# Minibinder substitutions against a Duganella DUF6968 protein

The target is a DUF6968 domain-containing protein from Duganella.

Target sequence: MVAKLEYKKNMMKIDNPTVIATHDFIWYKNDGTTVPMQIMIGAPYRQDTDWACPCAIFGFEGRYADIMGISSIQALSLAISLVKERLRWMIETGEVLDLSQDGKHIGAEFIESLFGGR

Starting binder: DRRYLAHFLYQVAEAFVEDNPEALENEELAEVVQDIFDLIEEIIDAPEEDEELYEQLKEKIEEFLELEPDDQQFQFVSHMLYG

Co-folded model of the target and the binder:
């Protein structure tokens, strides 16, 4: 019998979020499979006195719990940060991503550029 | 603002519990995971970032990684919190 843990049940994931931004990648996994990936940012929405923002990396970790913030701007900014940093981590730990099946692998500089840096 | 790391780690911990019931028969590991849930809930509910809570979270993540050293998602959060 596994230990019974106590934790909150309701990390929010709104059904059918309004998608406001996406970007597609191809992930070449170490086992030789090719996986289409898509990052997604959803529209922030009001949750009680706070805001929540949907986000995902489909093909990798899928839909994340909606990210909370005290304003729609903060919730959006934090959700973008999660997606950006998880993509950077994939690159930094050796995962191979591509924009198309033409074999041009993307690096950290592309991730920074995609999110408005440099 | 590091709150997105807490949100991410919460769902990672949930997945770990769901995917590894046999590992949680180890009471030391189960206690560390419970402490992590408790700390994340305090971090998410806090009106402002509380550095002491993040220091405690870092310590618990290190305890988790001593028991599960190959967990890439916990390694990510650890890396982001100290960097």
């Amino acid at each position: 019998m596994v230990a019974k843990l106590e934790y909150k049940k309701n990390m929010m994931k709104i059904d059918n979020p309004t998608v406001i931004a996406t970007h597609d990648f191809i992930w070449y996994k170490n086992d030789g499979t090719t996986v289409p990936m898509q990052i997604m940012i959803g529209a922030p929405y009001r949750q009680d006195t706070d805001w929540a923002c949907p986000c995902a990396i489909f093909g990798f970790e899928g839909r994340y719990a909606d990210i909370m913030g005290i304003s729609s701007i903060q919730a959006l900014s934090l959700a973008i940060s999660l997606v950006k940093e998880r993509l950077r981590w994939m690159i930094e730990t050796g995962e191979v991503l591509d924009l198309s099946q033409d074999g041009k692998h993307i690096g950290a500089e592309f991730i920074e550029s995609l999110f408005g840096g440099r | 603002d590091r709150r997105y790391l807490a949100h991410f780690l919460y769902q990672v911990a949930e997945a770990f519990v769901e995917d590894n019931p046999e590992a949680l028969e180890n009471e030391e590991l189960a206690e560390v995971v419970q402490d992590i849930f408790d700390l994340i809930e305090e971090i998410i509910d806090a009106p402002e970032e509380d550095e002491e809570l993040y220091e405690q979270l870092k310590e618990k993540i290190e305890e988790f990684l001593e028991l599960e050293p190959d967990d890439q998602q916990f390694q990510f959060v650890s890396h982001m919190l100290y960097g």

All structures and binding outcomes here come from computed models of the complex, not from measurements.

## Phe76 to Ser and His79 to Val

This binder mutant is disfavored by the calculation. In the parent sequence, Phe76 lies against the target's Glu85, Arg86 and Trp89, and His79 also meets Trp89. Ser76 still reaches Trp89 and hydrogen-bonds to Arg86 but loses Glu85, while Val79 makes no lasting contact. The new bond probably cannot repay the lost ring surfaces.

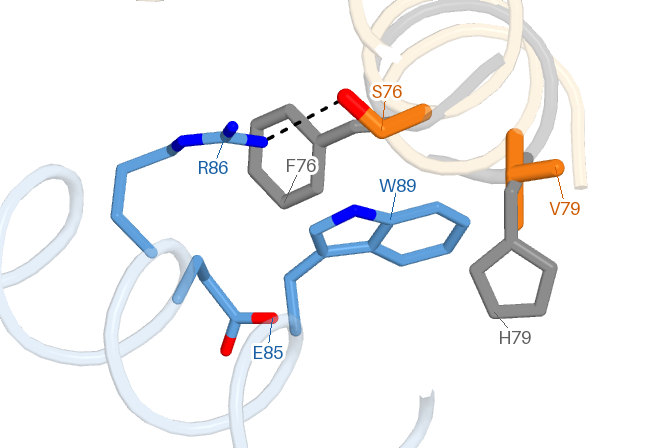
Phe76 to Ser and His79 to Val near target Glu85, Arg86 and Trp89, with old side chains gray, new ones orange and target residues blue. Here and below, any dashes link polar atoms that lie close in one sampled model; a bond that most other predictions lack is treated as absent in the text.

## Gln73 to Arg

The calculation strongly disfavors this substitution. Gln73, in the binder's fifth helix, hydrogen-bonds to target Glu61. Arginine might seem a natural partner for glutamate, yet the mutant cannot be placed reliably on the target. A larger side chain may simply not fit here.

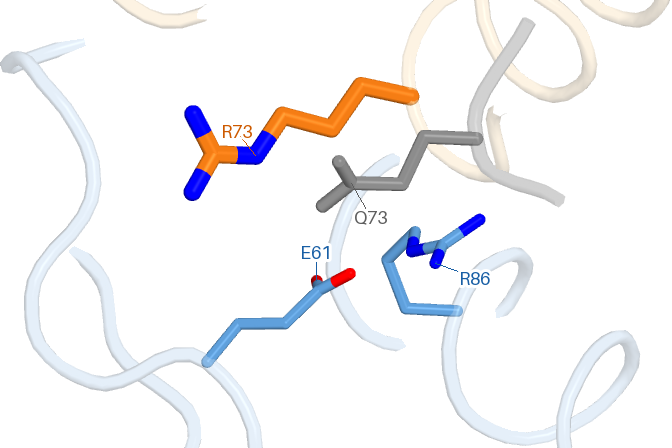
Gln73 to Arg beside target Glu61 and Arg86.

## Tyr10 to Ile and Gln73 to Tyr

This pair is heavily disfavored and yields no dependable complex. Binder Tyr10 rests against target Tyr7 and Met11 and hydrogen-bonds to the backbone of Lys8, which an isoleucine side chain cannot do. Position 73 again receives something bulkier than glutamine. Either change could be responsible.

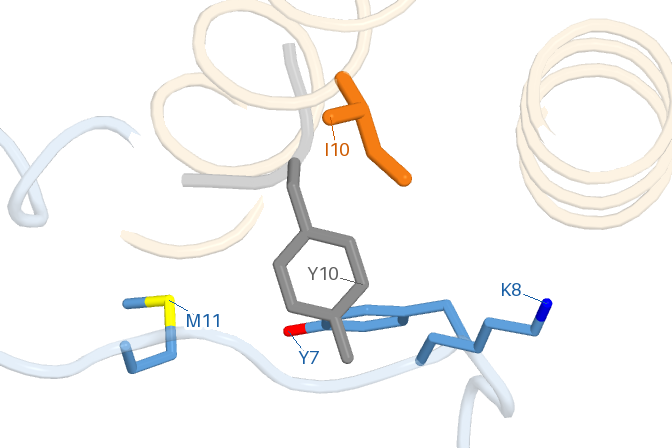
Tyr10 to Ile with target Tyr7, Lys8 and Met11.

## Val33 to Gly and Phe76 to Asn

The calculation comes out strongly against this mutant, leaving its binding mode uncertain. Glycine removes the side chain that meets target Leu5 and may loosen the binder's third helix. Asparagine replaces the ring beside target Trp89 with a small amide. Both plausibly cost nonpolar contact.

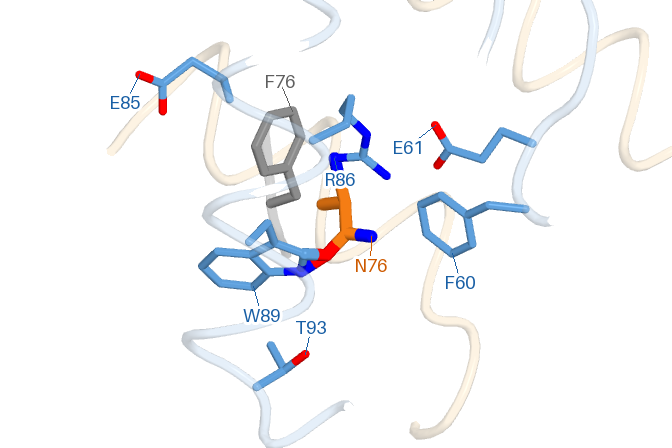
Phe76 to Asn among target Phe60, Glu61, Glu85, Arg86, Trp89 and Thr93.

## Phe8 to Asn and Glu14 to Gln

Together these first-helix substitutions are strongly disfavored, and no convincing complex emerges. Binder Phe8 sits among target Glu61, Tyr64, Leu82 and Arg86, a space asparagine would probably leave underfilled. Gln14 keeps the length of the glutamate that touches target Tyr7 but drops its charge. I suspect the lost ring more, though the pair cannot establish that.

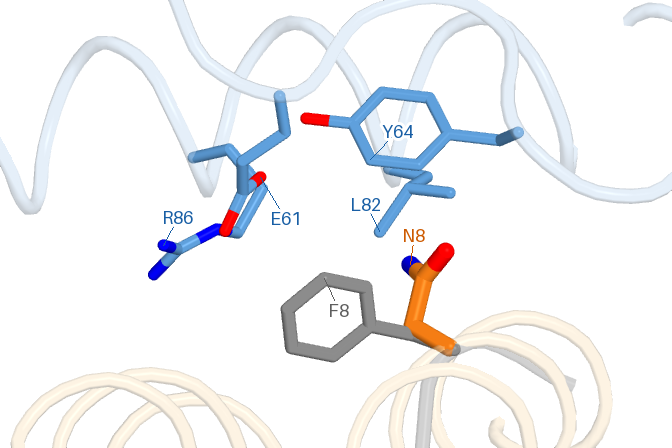
Phe8 to Asn, overlaid on the parent's pose, with target Glu61, Tyr64, Leu82 and Arg86.

## Pro21 to Thr and Phe76 to Leu

Here the calculation disfavors the mutant by a wide margin and finds no trustworthy arrangement. Binder Pro21 touches target Val2 and may help set the start of the second helix. Leu76 stays hydrophobic but lacks a flat aromatic face for target Arg86 and Trp89. Greasiness alone may be insufficient, although the proline change clouds the comparison.

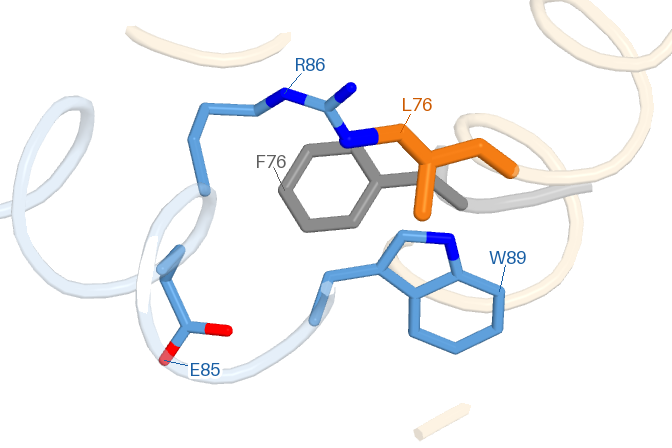
Phe76 to Leu against target Glu85, Arg86 and Trp89.

## Phe76 to Gln

On its own, this substitution is disfavored. Like serine, Gln76 hydrogen-bonds to target Arg86 and touches Trp89 while giving up Glu85. The binder also loses the Gln73 bond to target Glu61 and the Met80 contact with Glu85, as Met80 picks up Arg86. This isolated change suggests that the phenyl ring helps seat the fifth helix.

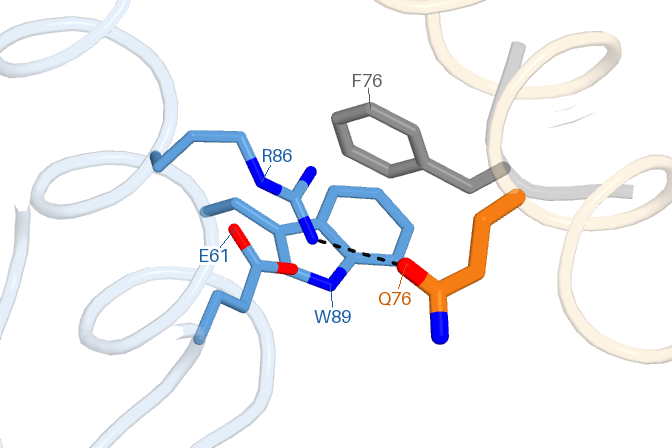
Phe76 to Gln near target Glu61, Arg86 and Trp89, with the old binder overlaid on the new pose.

## Phe8 to Tyr and Leu67 to Phe

This mutant is favored by the calculation and becomes the parent sequence. Binder Tyr8 preserves the ring's contacts with target Glu61, Tyr64, Leu82 and Arg86, and adds hydrogen bonds to Glu61 and Arg86. A hydroxyl suits a partly nonpolar site with charged edges, making it the likely source of the gain. Binder position 67 has no persistent target contact before or after, but Phe67 could contribute through the fold.

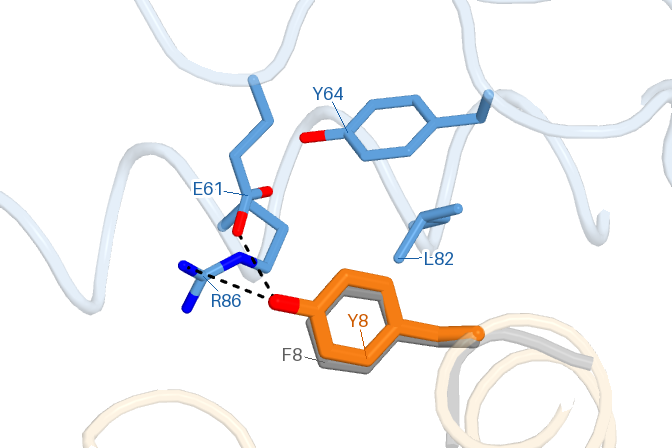
Phe8 to Tyr among target Glu61, Tyr64, Leu82 and Arg86.

## Glu14 to Tyr and Glu18 to Arg

Replacing both glutamates is strongly disfavored, with no reliable docking. In the current parent sequence, Glu14 touches target Tyr7 and Met11, and Glu18 forms a salt bridge with target Lys9. Tyrosine may crowd the first site, while arginine would put a positive charge opposite the lysine.

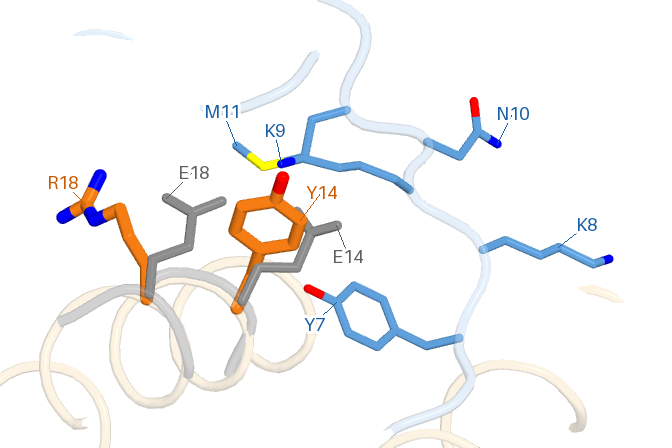
Glu14 to Tyr and Glu18 to Arg, overlaid on the parent's pose, beside target Tyr7 through Met11.

## Glu14 to Asp

The calculation favors this substitution, so it joins the parent sequence. Binder Asp14 retains the contacts with target Tyr7 and Met11 and gains a hydrogen bond to Tyr7. With the charge unchanged and the side chain a methylene shorter, the carboxylate appears better positioned for that tyrosine.

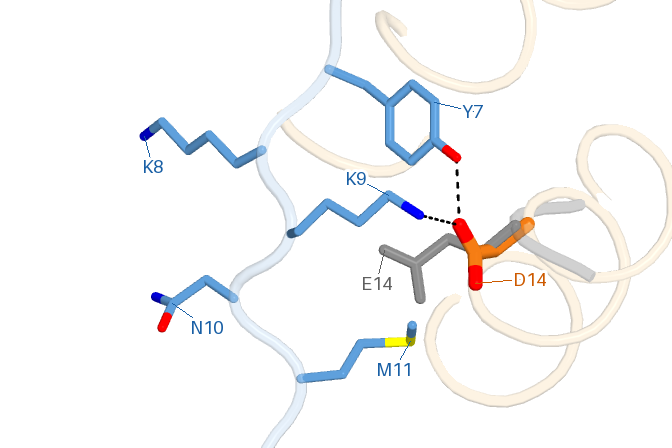
Glu14 to Asp beside target Tyr7 through Met11.

## Leu24 to Phe and His79 to Ile

This combination is sharply disfavored, and its placement is unresolved. Binder Leu24 only grazes target Ala3 and Leu5, so a larger residue might disturb the binder's own packing. Ile79, like valine earlier, replaces the ring beside target Trp89 with a branched aliphatic group. The contacts do not explain so large a drop.

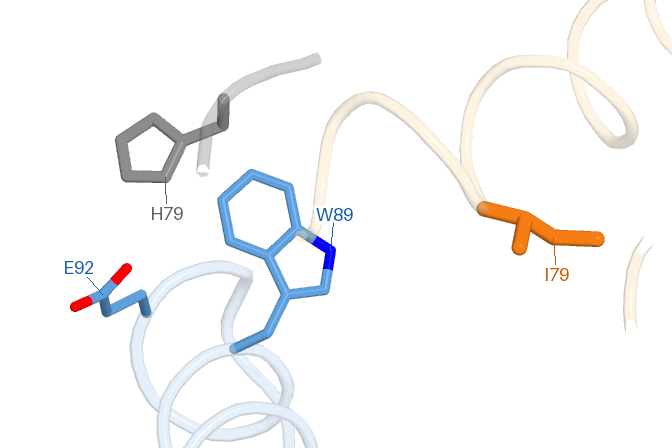
His79 to Ile, overlaid on the parent's pose, near target Trp89 and Glu92.

## Tyr8 to Met and Leu24 to Met

The double methionine mutant is strongly disfavored and gives no credible complex. Binder Met8 is hydrophobic, but offers neither the ring nor the hydroxyl that bonds to target Glu61 and Arg86. That seems the likelier problem, since Leu24 has so little target contact, though Met24 is never tested alone.

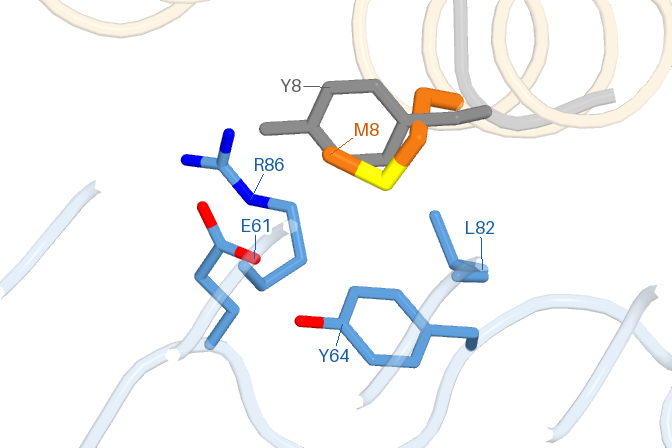
Tyr8 to Met with target Glu61, Tyr64, Leu82 and Arg86.

## Tyr4 to Trp and His7 to Gln

These substitutions are favored, and both carry forward. Binder Trp4 covers the same target residues as tyrosine (Leu78, Ser81, Leu82 and Glu85) with a broader ring. Gln7 stays against target Ile67 and Met68 and adds a hydrogen bond to the Met68 backbone. Nearby, binder Arg3 gains contact with target Leu78, and binder Gln11 with target Met11. Better coverage and the new bond may both help, but their shares cannot be separated.

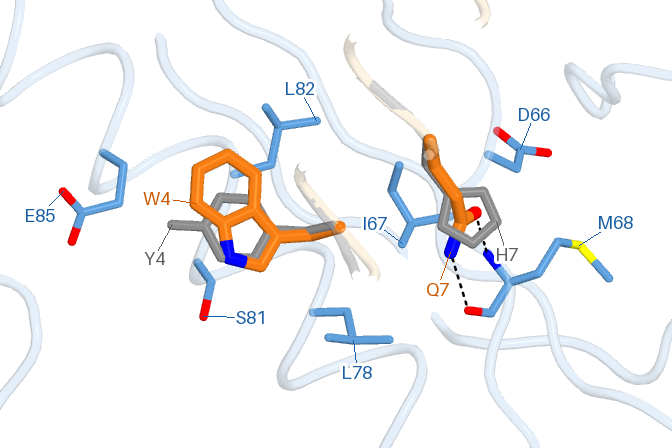
Tyr4 to Trp and His7 to Gln with target Asp66, Ile67, Met68, Leu78, Ser81, Leu82 and Glu85.

## Gln7 to Met and Tyr8 to Thr

The calculation strongly disfavors this mutant and cannot settle how it binds. Binder Met7 lacks the amide that presumably bonds to the target's Met68 backbone. Thr8 has a hydroxyl, but is probably too short to fill tyrosine's site or reach target Glu61 and Arg86.

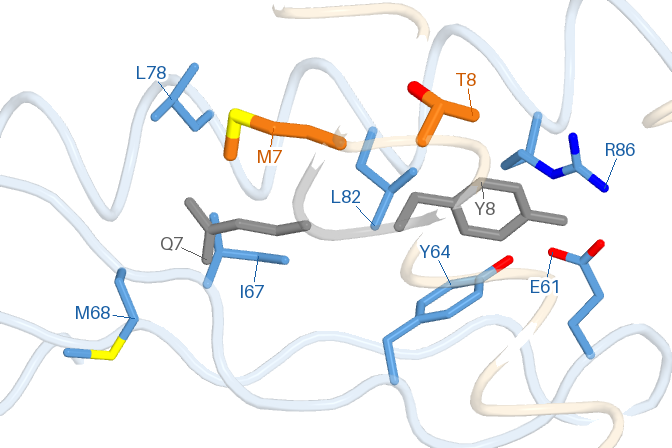
Gln7 to Met and Tyr8 to Thr near target Glu61, Tyr64, Ile67, Met68, Leu78, Leu82 and Arg86.

## Asp1 to Ser and His79 to Tyr

The calculation is essentially indifferent to this pair, and the parent sequence stays. Binder Ser1 loses aspartate's hydrogen bond to target Gln74 and only brushes Leu78. Tyr79 maintains the contact with target Trp89. Unless the effects cancel, the terminal bond matters little and another ring is acceptable at position 79.

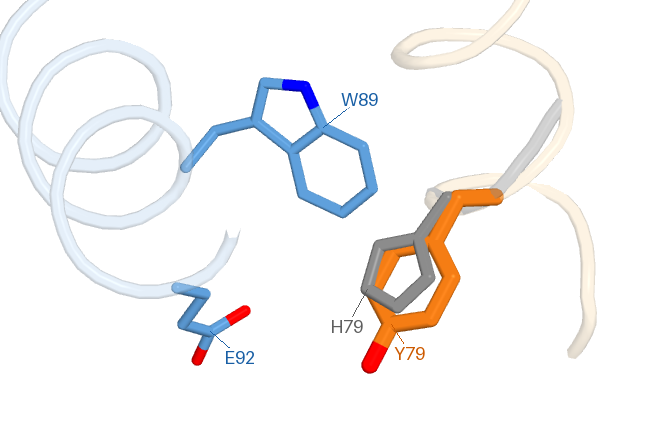
His79 to Tyr near target Trp89 and Glu92.

## Glu25 to Asp and Asp45 to Lys

This mutant is neither favored nor disfavored, so it is not kept. Binder Glu25 hardly reaches target Met1, and Asp25 makes no regular contact. Lys45 gives up the salt bridge to target Lys8, and binder Glu41 no longer rests against that lysine. The tolerated charge reversal suggests that this bridge contributes little.

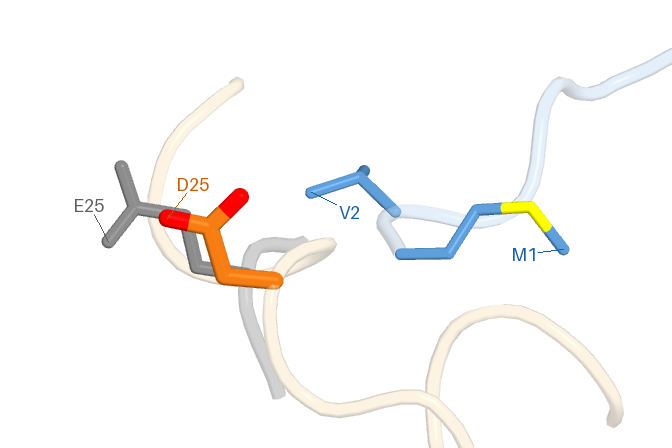
Glu25 to Asp near target Met1 and Val2.

## What the predictions favor against this target

The best design carries Tyr4 to Trp, His7 to Gln, Phe8 to Tyr, Glu14 to Asp and Leu67 to Phe. The calculation favors it strongly over the starting binder and models its interface with confidence.

Final binder: DRRWLAQYLYQVADAFVEDNPEALENEELAEVVQDIFDLIEEIIDAPEEDEELYEQLKEKIEEFLEFEPDDQQFQFVSHMLYG

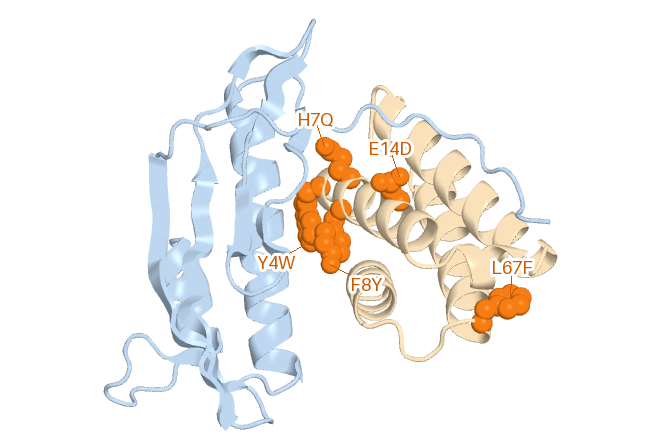
The whole final complex, with the target pale blue, the binder pale orange and side chains that differ from the start as orange spheres.

The predictions favor a first helix that combines rings with well-placed polar groups. Binder position 8 appears central, with tyrosine lying against target Tyr64 and Leu82 while bonding to Glu61 and Arg86. Tryptophan at 4, over target Leu78 and Leu82, is favored together with glutamine at 7, which bonds to the Met68 backbone. At 14, a short acid suits target Tyr7.

On the binder's fifth helix, the models prefer Gln73 facing target Glu61, Phe76 against Arg86 and Trp89, and probably a ring at 79. The binder's Asp1 hydrogen bond and Asp45 salt bridge look more dispensable.

The main things to avoid are bulkier residues at 73 and giving up the ring at 76, even for a new hydrogen bond. Every mutant with a nonaromatic residue at 8 is also strongly disfavored, although each carries a second substitution.